# Designing a Binder for a HicA Toxin, One Variant at a Time

The target is a HicA family toxin from Bacteroidota, the toxin half of a type II toxin-antitoxin system.

Target sequence: MAVLDPKKAISNLLQKGFIKESSHHHYYEFWHDNKLVARTYSSHNGQELNDFLIASMAKQCGMPKKFFIEFAKCTKSKEDFINLLKEKGDI

The binder is a 63-residue helical miniprotein.

Starting design: DRDEEELYNLSQAASAATKTGDRKLQNEVVSEFERRAAEMAKIDPEMAERYREVLELFKEAIA

Helices 1 and 3 make the contacts. On helix 1, the binder's E4 hydrogen-bonds to the target's S43, Y8 packs against Q47, S11 and Q12 hydrogen-bond to N50, and T18 and K19 rest on M1. On helix 3, E46 pairs with the target's R39, R50 lies on Y41, and E53 reaches S56, K59 and Q60. F58 and A61 from helix 3 join A14 and S15 from helix 1 around the target's F52. Just before helix 3, the loop residue D44 hydrogen-bonds to H25.

All structures and affinity changes here are computed: a structure prediction model judges each variant's interface, and nothing is measured. Each variant is compared with the template, the best design so far.

## K19M + F58M

This variant swaps a charged residue near the target's M1 and an aromatic one on F52, both for methionine. Predicted affinity is lower, and the template stays. The model does not settle on a reliable placement, so there are no new contacts to read. One possible reason is that M58 lacks the aromatic ring that F58 sets against the target's F52.

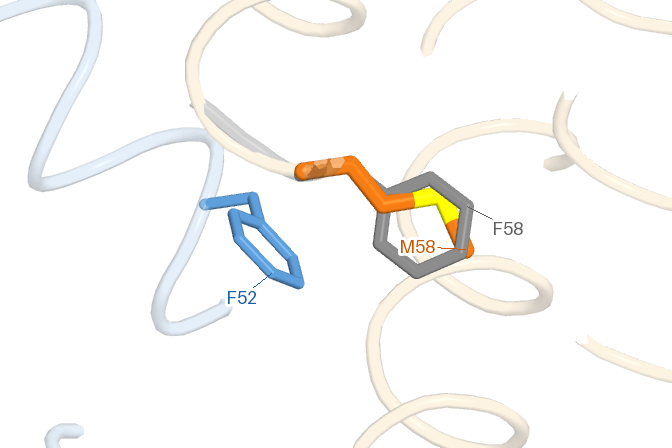
F58M beside the target's F52, with the old side chain in gray, the new one in orange and target residues in blue. Here and below, any dashes link polar atoms that lie close in one sampled model; a bond that most other predictions lack is treated as absent in the text.

## R50Q + E53L

Both mutations remove a charge from the middle of helix 3. Predicted affinity is much higher, and this variant becomes the template. Q50 stays on the target's Y41, as R50 did, and adds a hydrogen bond to Q60. L53 gives up E53's hydrogen bonds to S56 and Q60 but still packs against both. An uncharged pair may suit this patch better, though the two effects cannot be separated.

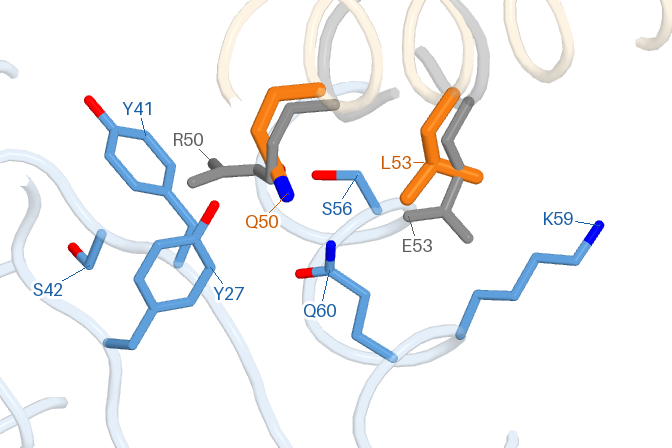
R50Q and E53L near the target's Y41, S56, K59 and Q60.

## E4P + Q12N

Here both mutations fall on helix 1. Predicted affinity is much lower, so the template is kept. In the template, E4 hydrogen-bonds to the target's Y41 and packs on Y41 and S43; P4 keeps the packing but loses the bond. N12 still bonds to N50, as Q12 did. Proline's side chain has no polar group to offer Y41, which probably hurts. New contacts from Y8 and Q50 do not make up the difference.

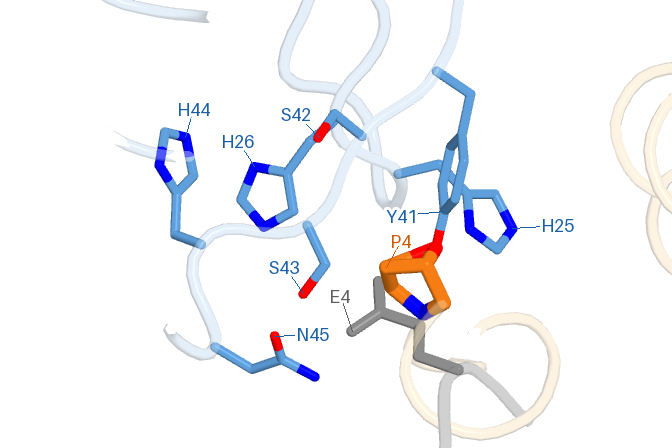
E4P near the target's Y41 and S43.

## D3N + Y8L

One mutation removes a charge near the target's H25, and the other replaces an aromatic residue on Q47. Predicted affinity is lower, and the template does not change. D3 has only a loose touch on H25, and N3 loses it. L8 still packs on Q47, but the neighboring Q12 no longer hydrogen-bonds to the target's N50. That lost polar contact may account for part of the drop.

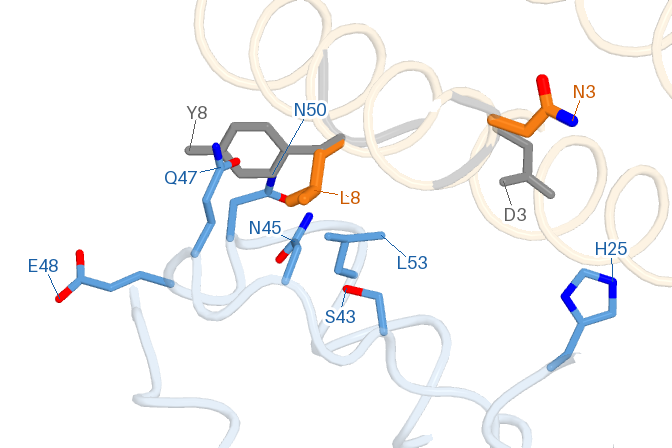
D3N and Y8L near the target's H25, Q47 and N50.

## D44P + Q50N

This variant changes the loop residue at H25 and the glutamine on Y41. Its predicted affinity is lower, and the template remains. N50 looks sound: it stays on the target's Y41, keeps the bond to Q60 and adds one to Y27. P44, however, loses D44's hydrogen bond to H25 and hardly meets that residue, and E4 lets go of Y41. Losing a polar, charged side chain beside H25 is a likely cost.

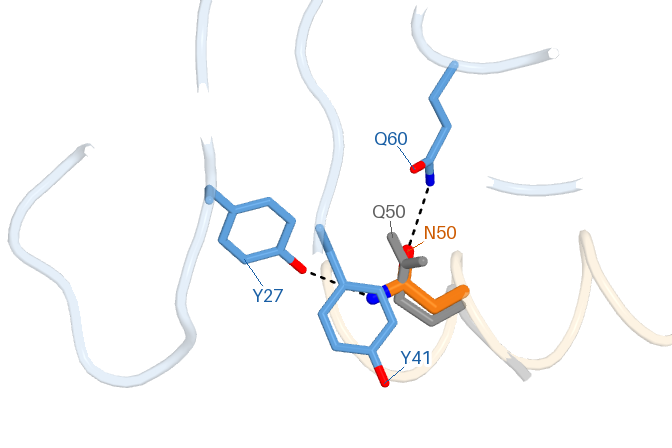
Q50N near the target's Y27, Y41 and Q60.

## D3R + E5Y + S11I + Q50L

Four mutations arrive together, three on helix 1 and one on helix 3. Predicted affinity is much lower, and the template holds. The model finds no placement it trusts, so the new contacts are unknown. In the template, S11 hydrogen-bonds to the target's N50 and Q50 to Q60; the nonpolar I11 and L50 cannot form such bonds through their side chains, which may contribute.

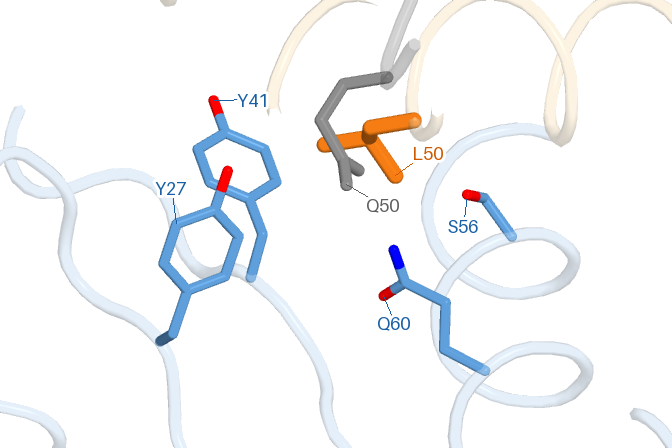
Q50L near the target's Y41, S56 and Q60.

## D44T + A61E

The loop position changes again, this time with a new charge near the end of helix 3. Predicted affinity is essentially unchanged, so the template is retained. T44 loses D44's hydrogen bond to the target's H25, while E61 packs on F52 just as A61 does. Meanwhile D3 gains a hydrogen bond to H25, and D1 packs on H44. A second acid reaching H25 may offset the loss of the first.

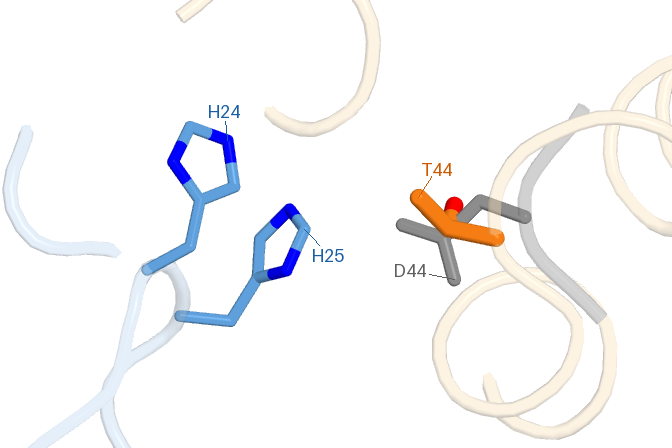
D44T near the target's H24 and H25.

## D3R + E4T + Y8T + S11Y

All four mutations sit on the target-facing side of helix 1. Predicted affinity is much lower, and the template carries on. Again there is no dependable placement to interpret. What is at stake is clear from the template: E4 on the target's Y41 and S43, Y8 on Q47, and S11 on N50 and L53. T8 is much smaller than tyrosine and has no ring, so it probably covers Q47 less well.

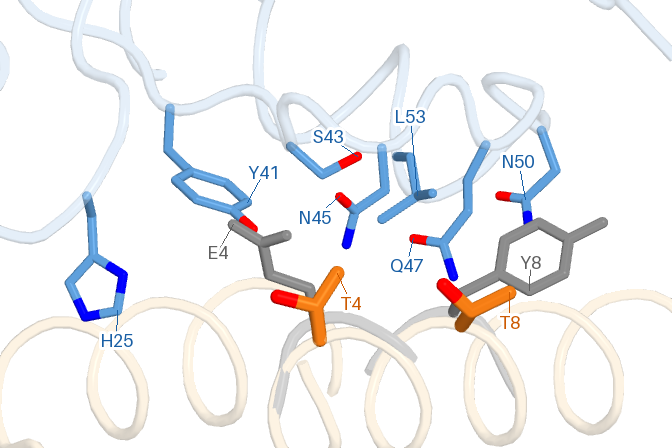
E4T and Y8T, laid onto the earlier design's pose, near the target's Y41, S43 and Q47.

## D1K + T18W + V54I + F58I

These mutations are spread over both contact helices and the chain's start. Predicted affinity is much lower, and the template is unchanged. Yet W18 packs on the target's F52, which T18 only grazes, I58 stays on F52, and Y8 gains a bond to the backbone of E48. The contacts do not explain so large a drop. Losing the aromatic ring at 58 may matter, since I58 cannot match F58's ring against F52.

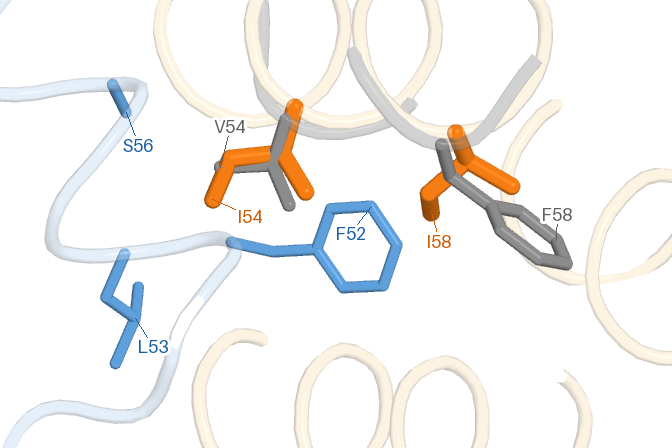
V54I and F58I near the target's F52, L53 and S56.

## E4D + S15V

One mutation shortens an acid; the other makes a small polar residue nonpolar. Predicted affinity is much higher, and this variant is the new template. D4 keeps the hydrogen bond to the target's Y41 and the packing on S43. V15 stays on F52, where S15 sat, and extends to M1 and N50. A nonpolar side chain plausibly suits M1 and F52 better than serine does, but the pair shares the credit.

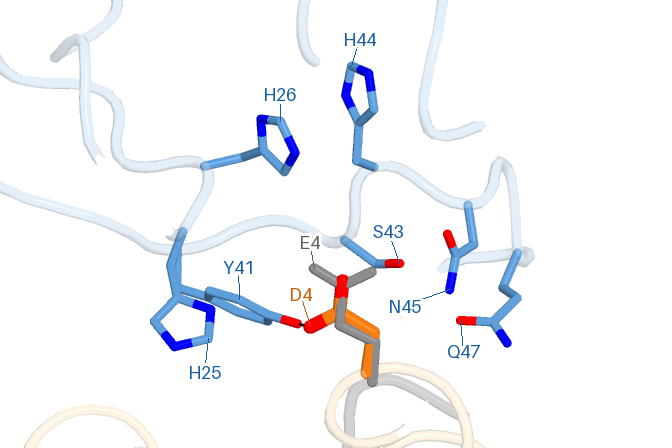
E4D near the target's Y41 and S43.

## A14R + L57F

This variant places a large charged residue at 14 and an aromatic one at 57. Predicted affinity is much lower, and the template survives. The placement is unreliable. In the template, A14 packs on the target's F52, and L57 on A55 and S56. A bulky, charged R14 is probably a poor match for F52.

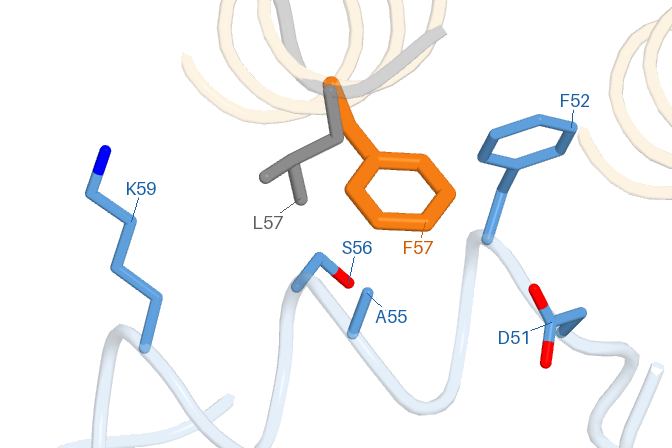
L57F, laid onto the earlier design's pose, near the target's F52, A55 and S56.

## D3Y + Y8W + E46R + L53T

Two mutations fall on each contact helix. Predicted affinity is lower, and the template is kept. W8 stays on the target's Q47 and gains a bond to the backbone of E48; Y3 finds no partner. T53 still packs on S56 but loses Q60. R46 gives up E46's salt bridge with R39 for one with E21, leaving two positive charges close together. That repulsion is a likely cost.

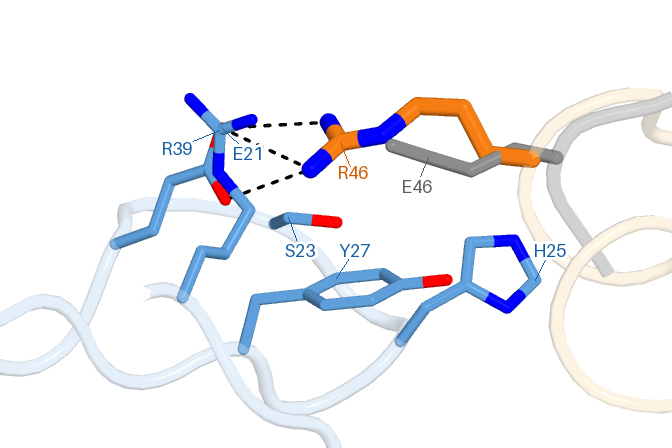
E46R near the target's E21, Y27 and R39.

## V15N + Q50M + V54I + L57I

Position 15 becomes polar, while 50 becomes nonpolar. Predicted affinity is much lower, so the template stands. N15 keeps the target's F52 but loses M1 and N50. M50 packs on Y41 and S56 but drops Q50's hydrogen bonds to Y27 and Q60. I57 even adds F52 to its contacts. The likeliest costs are the polarity changes at 15 and 50.

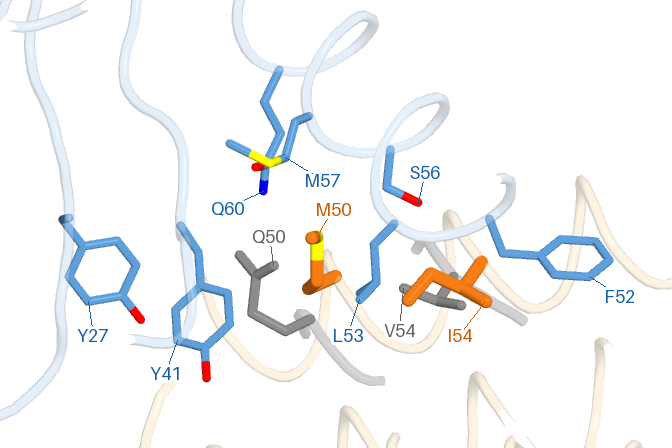
Q50M and V54I near the target's Y27, Y41, F52 and Q60.

## K19M + L53A

Both mutations put a different nonpolar or smaller residue at a contact position. Predicted affinity is much lower, and the template is not replaced. M19 still rests on the target's M1, as K19 does. A53 only grazes S56 and loses Q60, both of which L53 covers. Alanine is probably too small to fill this place.

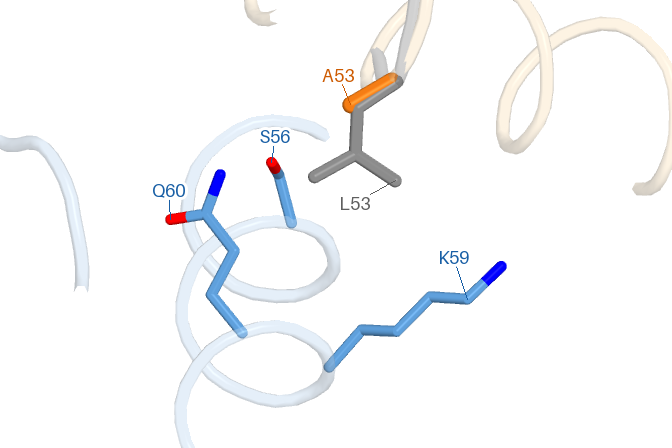
L53A near the target's S56, K59 and Q60.

## D1S + S31A + M40L + A61E

A61E returns, joined by mutations at the chain's start and on helix 2. Predicted affinity is higher, and this variant becomes the template. S1 loses a backbone hydrogen bond to the target's N45, and neither A31 nor L40 touches the target, nor did their predecessors. E61 stays on F52. L7 gains packing on the target's L53, while E46 trades its salt bridge with R39 for a hydrogen bond to Y27. These contacts do not clearly explain the gain.

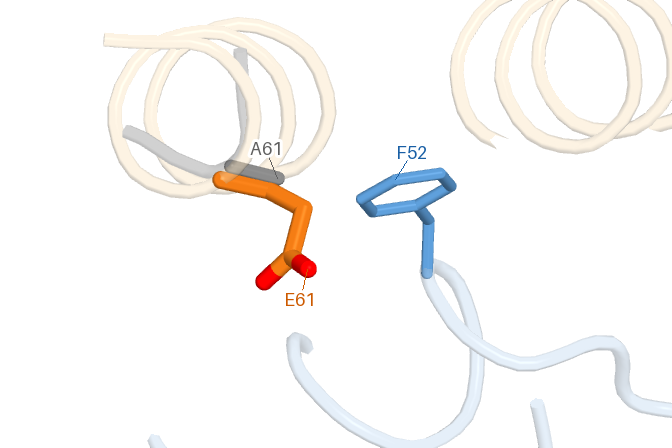
A61E near the target's F52.

## D44E + E61P

The loop acid grows longer, and the glutamate at 61 gives way to proline. Predicted affinity is much lower, and the template persists. With no trustworthy placement, the new contacts stay unknown. E44 keeps the charge that D44 offers the target's H25, so its extra length may be a poor fit there.

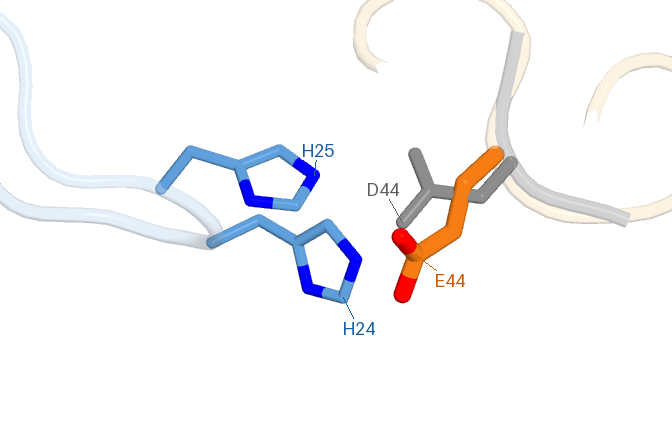
D44E, laid onto the earlier design's pose, near the target's H24 and H25.

## E5D + L7A + D44T + L57Y

These mutations touch helix 1, the loop and helix 3. Predicted affinity is much lower, and the template is untouched. D5 gains a hydrogen bond to the target's N45, but A7 loses L53, T44 loses H25, and Y57 keeps A55 while losing S56. E46 and Q50 also drop their bonds to Y27 and Q60. The small A7 probably leaves the target's L53 poorly covered.

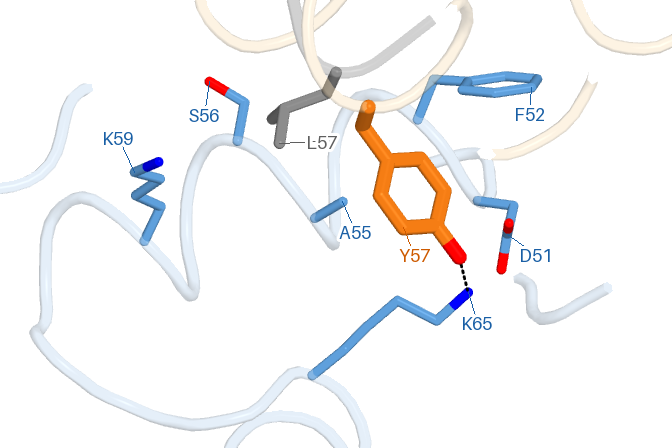
L57Y near the target's F52, A55 and S56.

## The final design

The best design is the one that brought in D1S, S31A, M40L and A61E, on top of R50Q, E53L, E4D and S15V. Its predicted affinity is much higher than the starting design's.

Final design: SRDDEELYNLSQAAVAATKTGDRKLQNEVVAEFERRAAELAKIDPEMAEQYRLVLELFKEEIA

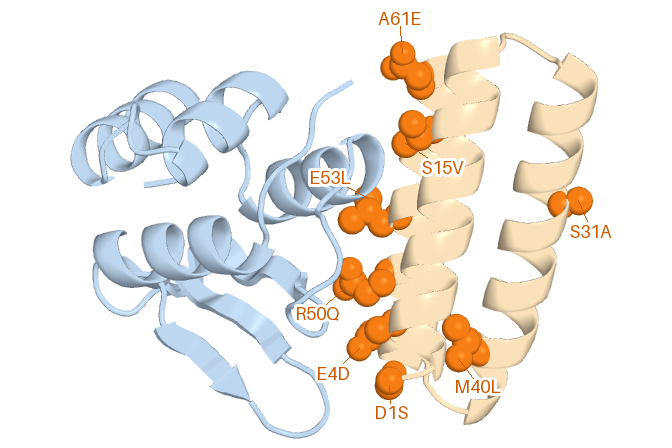
The whole final complex, with the target in pale blue, the binder in pale orange and the side chains that differ from the start as orange spheres.

## What this target wants from a binder

Every variant combines mutations, so these lessons are what the predictions favor, not proven effects of single residues.

Around the target's F52 and M1, they favor nonpolar side chains: valine at 15, and phenylalanine at 58, where methionine and isoleucine both appear in weaker variants. A small residue at 14 is the safer choice beside F52. Glutamate is tolerated at 61.

Over the target's S56 and Q60, leucine at 53 does best; threonine and alanine cover less. Leucine at 57 also holds its place against phenylalanine, isoleucine and tyrosine. Next to it, glutamine at 50 can both pack on Y41 and bond to Q60, and nonpolar replacements fare badly.

The target's polar rim calls for matching partners: a short acid at 4 for Y41, serine at 11 and glutamine at 12 for N50, and glutamate at 46 near Y27 and R39. Aspartate at 44 suits H25, though threonine there once cost nothing overall. Tyrosine at 8 remains the best choice tried against Q47.

The things to avoid are a positive charge facing R39, small residues where leucine covers the surface, and proline at 4, 44 or 61. Contacts alone are an imperfect guide, since some variants keep or gain them and still lose predicted affinity.